# Fitting a nanobody to a putative Se/S carrier domain

How can a binder cover greasy side chains while satisfying the charges beside them? This site on a bacterial putative Se/S carrier protein-like domain-containing protein poses that problem, with isoleucines lying among glutamates and arginines along a helix, a loop and a strand.

Target: MTGKPDYLIALFNSVSHVIRAERILNGQGIPHKIVPVPKHISSDCGVCIRFLPEYRDQIIQKLEGKTEIIEIREL

Starting nanobody: QVQLVESGGGLVQAGGSLRLSCAASGFDNRIIAMRWYRQAPGKEREWVAAIRWDGSDTYYADSVKGRFTISRDNAKNTVYLQMNSLKPEDTAVYYCNVLRSISSYKLRGYWGQGTQVTVSA

Computed backbone of the complex, before any changes:
């Protein structure tokens, strides 16, 4: 894929990690949404965080060391 | 492809020390972070420590701060976890994890097989 995707998703180990990530991102004012993991993606939990690609590097920076991202994929 | 091999686990008495190693092959400049996780019986896998690939920052879970040190040796493509003042509560299988960029937007996590650490009273 060579074009810019509309959205990215971050996958986590568990729902508790997703909730912690949401709390951190809310506190930083970083736009995001908890959404169901798409059916074609294998995941340890059924929810993930959706966000615009322009926030990827901020999200990686803010979550590393607190609630770790396992994977980022295009939506 | 990145392949991860952990070593250095074992049985140790409380108050003792162990040094875990994670050797990565297929390593390139696309690594974002390297991390240690652990999982005790009946518990969720929990994050322990992380190091940014550029070496600029290290991070620790509160339960291990001051006792564990994460470090890396870029020449050997190896990350270490020095564990001091070990407690029975540190007993777990320890896993190495690498977060790596695989395209302009995608990141993928890679996991090792795990190494057992057992701390006896």
């Amino acid at each position: 894929m060579t074009g810019k995707p509309d959205y990215l998703i971050a996958l986590f180990n568990s729902v508790s990690h997703v909730i912690r990530a949401e709390r951190i991102l809310n506190g930083q004012g970083i736009p995001h949404k908890i959404v169901p993991v798409p059916k074609h993606i294998s995941s340890d939990c059924g929810v993930c965080i959706r966000f615009l690609p322009e926030y990827r590097d901020q999200i990686i920076q803010k979550l590393e060391g607190k609630t770790e991202i396992i994977e980022i994929r295009e939506l | 492809q990145v392949q991860l091999v952990e070593s250095g686990g074992g049985l140790v008495q409380a108050g003792g020390s162990l040094r875990l190693s994670c050797a990565a092959s297929g390593f390139d400049n696309r690594i974002i972070a390297m991390r240690w996780y652990r999982q005790a019986p009946g518990k969720e896998r929990e994050w322990v420590a992380a190091i940014r690939w550029d070496g600029s920052d290290t991070y620790y879970a509160d339960s291990v701060k001051g006792r564990f040190t994460i470090s890396r040796d870029n020449a050997k493509n190896t990350v270490y976890l020095q564990m001091n003042s070990l407690k029975p509560e540190d007993t777990a299988v320890y896993y190495c994890n690498v977060l790596r960029s695989i395209s302009s937007y995608k990141l993928r996590g890679y996991w090792g097989q795990g190494t057992q650490v057992t701390v006896s009273a």

All structures and binding effects here are computed, not measured. Numbering is sequential along each chain, without an antibody scheme. Every substitution is in the nanobody, and each mutant is built on and compared with the reference, the best design so far.

## 1. What does S104M do in CDR3?

It is predicted to be harmless but no help, so the reference stays. Serine and methionine both hydrogen-bond to target R56 through their backbone, which probably explains the tolerance. Framework W47 loses its hydrogen bond to target E68.

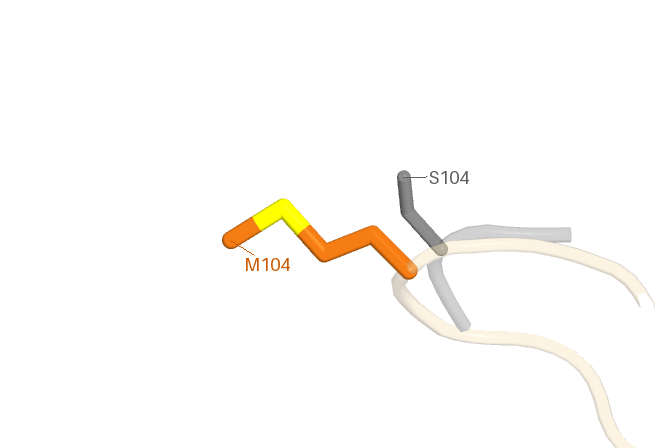
S104M, with no target residue near enough to draw; close-ups show old side chains in gray, new ones in orange and target residues in blue. The close-ups each come from a single predicted structure, whose polar contacts are dashed; only those that persist from model to model count as bonds in the text.

## 2. How does Y105A/L107F fare in CDR3?

Predicted binding is much weaker, and the complex cannot be modelled reliably. In the reference, Y105 rests against target K4, P5, L8 and P53, while L107 covers target I60 and I72. Losing one ring or adding the other could be responsible.

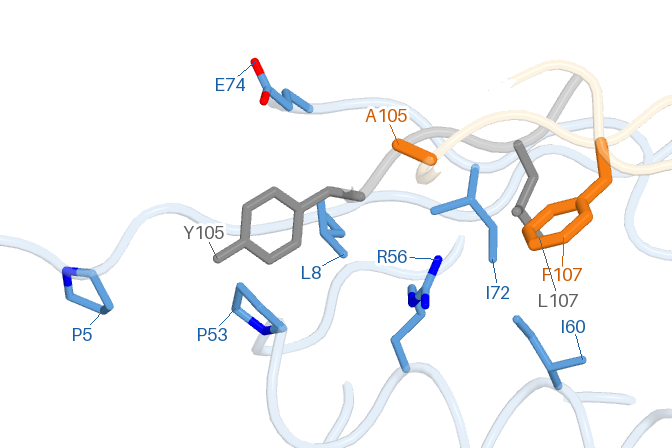
Y105A/L107F with target P5, L8, P53, R56, I60, I72 and E74.

## 3. What follows from D28G/L107Y?

The pair is predicted to impair binding and leaves the pose uncertain. D28, in CDR1, has no steady target contact, so suspicion falls on the bulkier, more polar tyrosine beside the target's isoleucines, though its effect is not isolated.

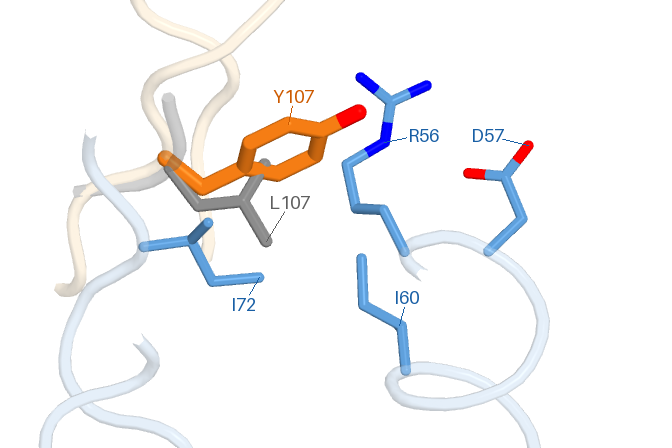
L107Y with target R56, D57, I60 and I72.

## 4. What about S103T/L107S?

These CDR3 substitutions are predicted to be very harmful, with no dependable pose. S103 only grazes target R56. The likelier cause is serine at 107, too small and polar to cover target I60 and I72 as leucine does.

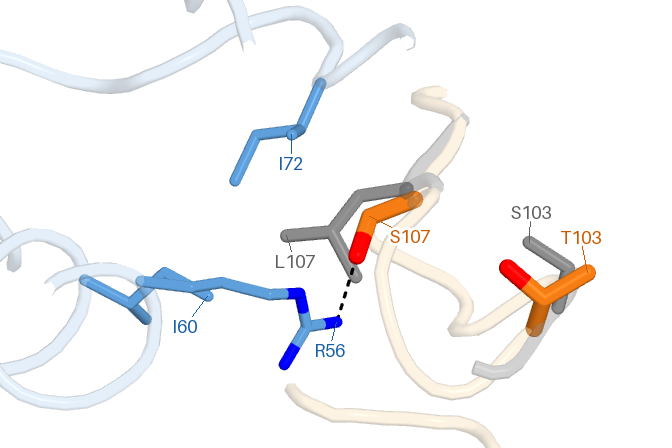
S103T/L107S with target R56, I60 and I72.

## 5. How does Y59K/Y105A change things?

Predicted binding is weaker, and the pose shifts. In CDR2, Y59 lies against target E64 and G65; lysine keeps E64 and hydrogen-bonds to the target's Q61 backbone. A105 retains only target L8 from tyrosine's broad patch, and W47 leaves target E68. The new bond apparently cannot offset these losses.

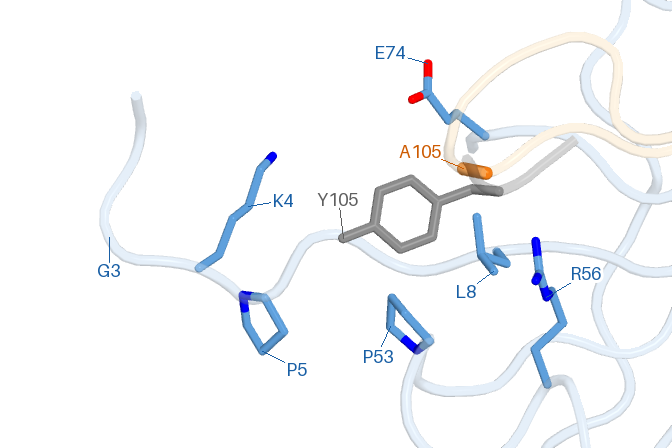
Y105A with target G3, K4, P5, L8, P53, R56 and E74.

## 6. What happens with R52Y/K106Y?

Predicted binding is much stronger, and this mutant becomes the reference. In CDR2, R52 only brushes target Q61, whereas tyrosine lies against target I60, Q61 and E64, hydrogen-bonding to E64 and the I60 backbone. In CDR3, residue 106 trades target E74 for E71 and R73.

The pose shifts, moving W47 from target E68 to E64, and R35 gives up its bond to the target's I69 backbone. Tyrosine's broad ring and polar tip plausibly suit this mixed surface, but neither substitution can take sole credit.

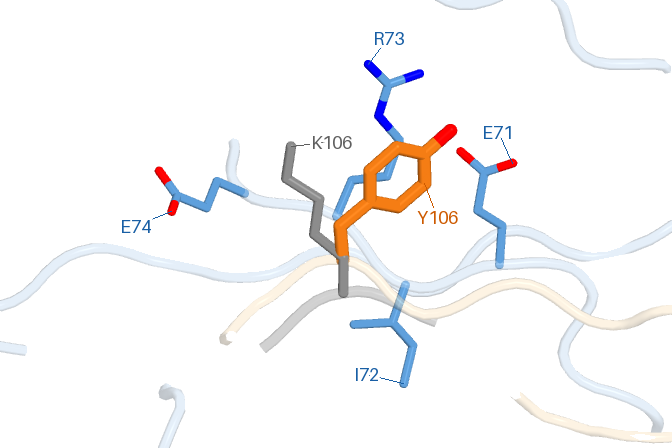
K106Y with target E71, I72, R73 and E74.

## 7. Where does R35Y/L107V lead?

It is predicted to impair binding severely, and no convincing pose emerges. Tyrosine cannot reproduce the salt bridge from CDR1's R35 to target E64. Valine also has less reach than L107, which now lies against target R56 and I72. Either could matter.

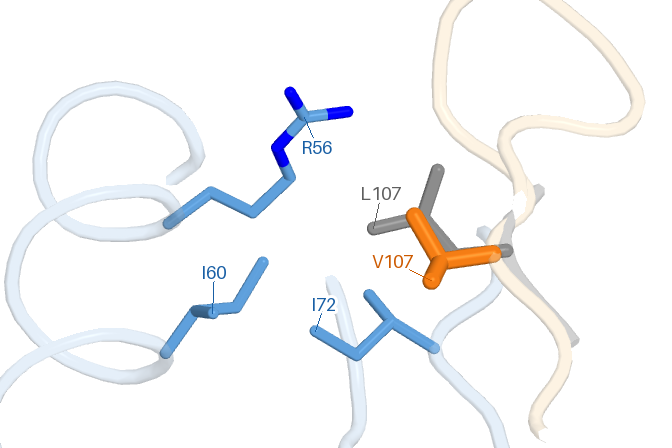
L107V with target R56, I60 and I72.

## 8. What is the effect of A50L/Y106G?

The combination is predicted to be very harmful. Leucine at 50, in CDR2, still touches target E64, but G106 loses the ring's contacts with target E71 and R73 and merely skims I72 and E74. Y52 also leaves target I60 and Q61, perhaps crowded by leucine. New CDR3 bonds to target E74 do not compensate.

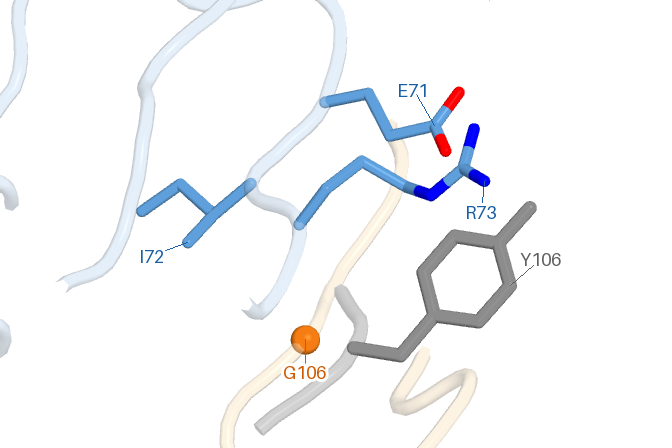
Y106G with target E71, I72 and R73.

## 9. What does R35G do?

Predicted binding is far weaker, with no reliable pose. Glycine removes both the salt bridge to target E64 and the side chain lying against it. This lone substitution suggests that arginine is an anchor.

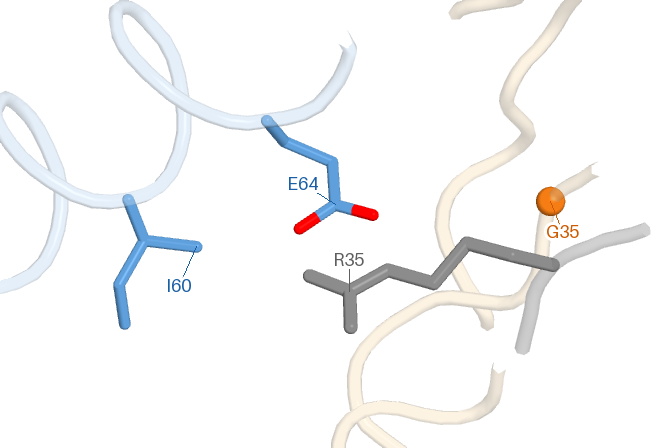
R35G with target I60 and E64.

## 10. How does R108D fare in CDR3?

The charge reversal is predicted to impair binding greatly and leaves the pose unresolved. R108 has only glancing contact with target I70 and E71, so lost contacts explain little. Repulsion between aspartate and E71 is one possibility.

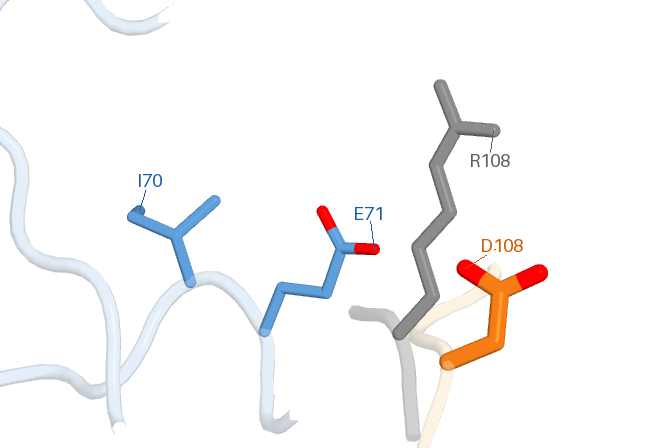
R108D with target I70 and E71.

## 11. What about R35Y alone?

It is predicted to be very harmful, again without a trustworthy pose. Both glycine and a large ring fare poorly here, which suggests that target E64 needs arginine's charge and reach more than mere bulk.

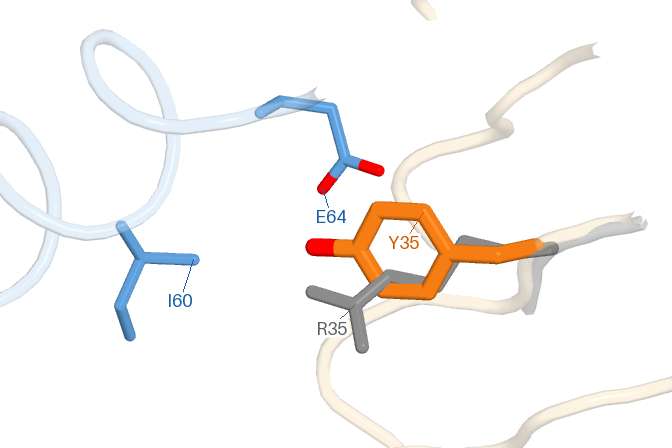
R35Y laid onto the reference pose, with target I60 and E64.

## 12. What comes of Y52W/Y59R in CDR2?

Predicted binding is much weaker. Tryptophan still touches target Q61 and E64 but loses I60 and tyrosine's hydrogen bonds. R59 keeps a bond to target Q61 and bonds to the Q61 and E64 backbone, while W47 loses its bond to E64. The missing hydroxyl at 52 may contribute, though it is not tested alone.

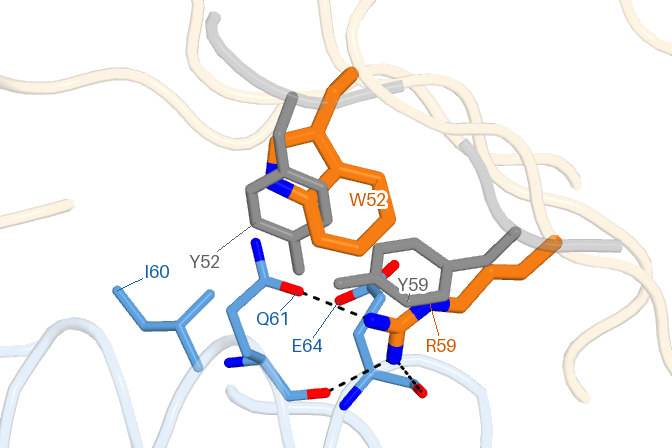
Y52W/Y59R with target I60, Q61 and E64.

## 13. What does G109E do in CDR3?

It is predicted to impair binding sharply, and the pose becomes uncertain. G109 pairs backbone to backbone with target I70. A side chain may obstruct that close approach, and this one brings negative charge near target E68.

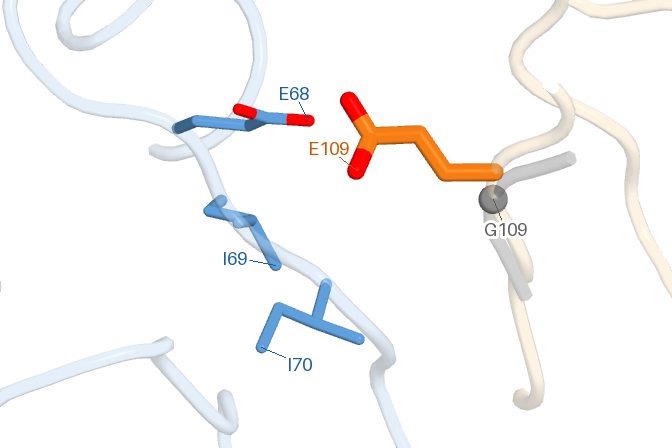
G109E with target E68, I69 and I70.

## 14. How does R35L/Y52L fare?

Predicted binding is far weaker, with no credible pose. Leucines can supply neither R35's salt bridge nor Y52's hydrogen bond to target E64, probably leaving that acid short of polar partners.

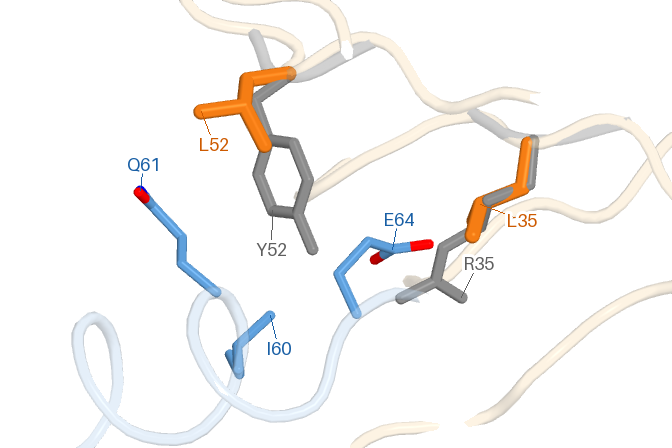
R35L/Y52L laid onto the reference pose, with target I60, Q61 and E64.

## 15. What happens with G109D?

This too is predicted to be very harmful, and the complex cannot be placed reliably. Shortening the acid does not help where glycine pairs with the target's I70 backbone. Crowding, charge or lost flexibility could each explain both results.

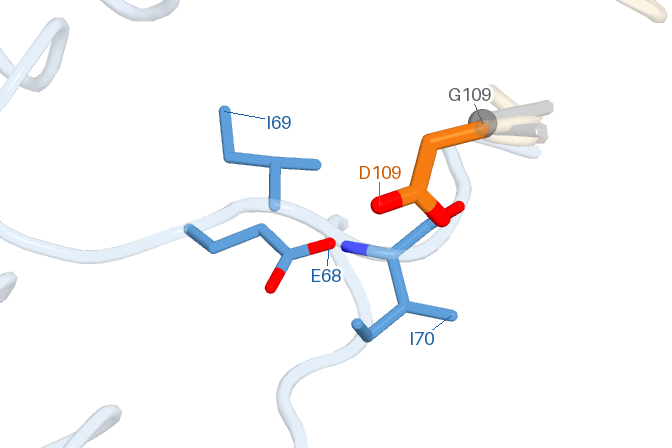
G109D laid onto the reference pose, with target E68, I69 and I70.

## 16. What is the effect of L99F in CDR3?

It is predicted to be helpful and is carried into the new reference. Leucine touches only target I60, while phenylalanine also reaches I69 and I72. The ring appears to fill this hydrophobic patch more fully, outweighing the loss of framework W111's hydrogen bond to target E68.

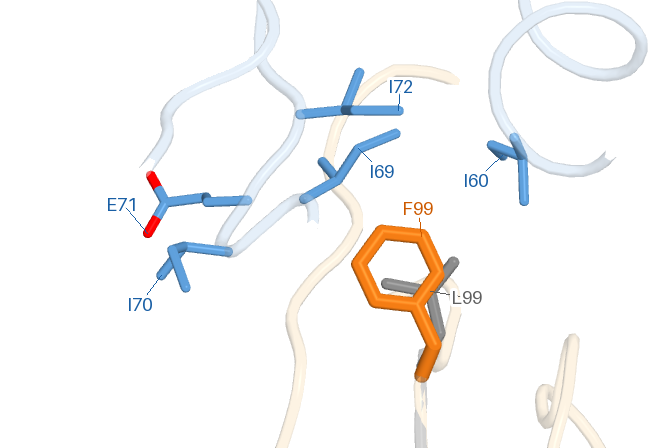
L99F with target I60, I69, I70, E71 and I72.

## 17. What about L107Y alone?

Predicted binding is weaker. Tyrosine keeps leucine's contacts with target R56 and I72, including the backbone pairing, and adds a hydrogen bond to R56. W111 regains its bond to target E68, but S104 loses its bond to R56 and Y59 leaves target E64. The ring may unsettle the fit, although the contacts give no clear answer.

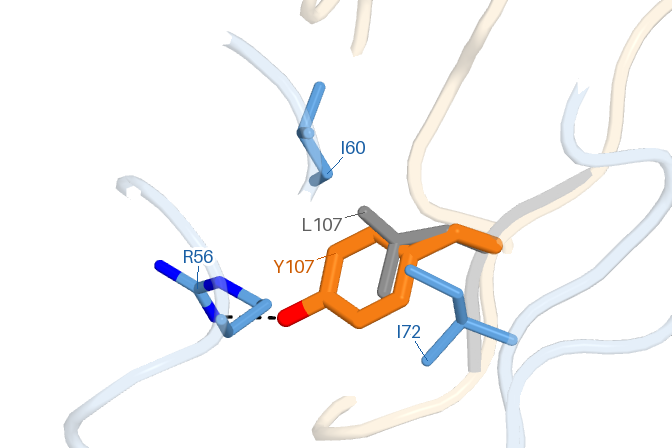
L107Y with target R56, I60 and I72.

## 18. Where does S104E/G109E lead?

The pair is predicted to impair binding heavily, and the nanobody adopts a different pose. Residue 104 exchanges its backbone bond to target R56 for one to V15, while E109 loses target I70 and finds no steady partner. G109E was damaging alone and may suffice to explain this.

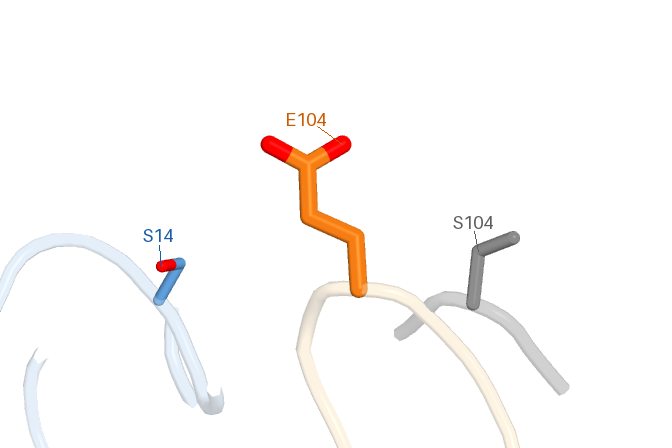
S104E with target S14, the old binder laid onto the new pose.

## 19. What does A50H/L107K do?

Predicted binding is much weaker, with no dependable pose. Histidine adds bulk where A50 meets target E64, and lysine puts positive charge where L107 meets target R56 and I72. Crowding and repulsion are both plausible.

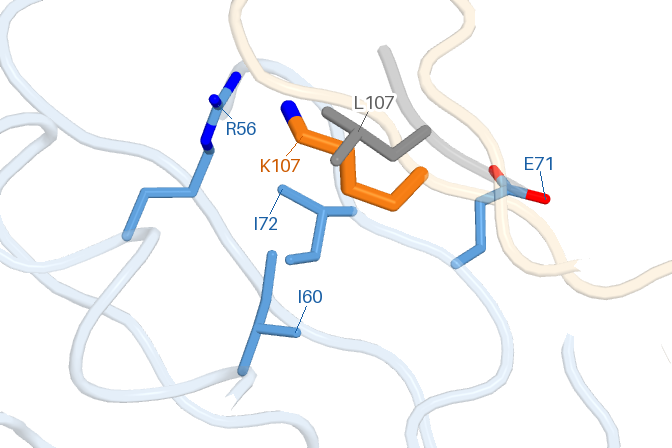
L107K laid onto the reference pose, with target R56, I60, E71 and I72.

## The resulting design

The best design is R52Y/L99F/K106Y. Its modelled interface is confident, and its predicted binding is far stronger than the starting nanobody's.

Final nanobody: QVQLVESGGGLVQAGGSLRLSCAASGFDNRIIAMRWYRQAPGKEREWVAAIYWDGSDTYYADSVKGRFTISRDNAKNTVYLQMNSLKPEDTAVYYCNVFRSISSYYLRGYWGQGTQVTVSA

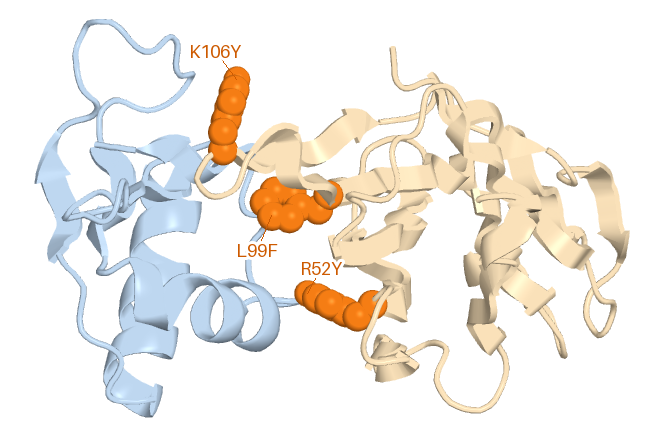
The final complex, with the target pale blue, the nanobody pale orange and the substituted side chains as orange spheres.

## What this target wants

The predictions favor polar partners around target E64: arginine at binder position 35, supported by hydrogen bonds from W47 and Y52. They favor phenylalanine at 99 against target I60, I69 and I72. Along the target's strand, they favor L107 and G109 pairing with the backbone of I72 and I70, and Y106 lying across E71 and R73. Y105 covers the patch around target P5 and L8, though its contribution, like those of Y52 and Y106, is never isolated.

The predictions argue against replacing R35 or placing acids at 108 or 109. Every mutant that replaces L107 or enlarges A50 also fares worse, although most carry a second substitution. Extra hydrogen bonds alone do not ensure stronger predicted binding when other contacts are lost.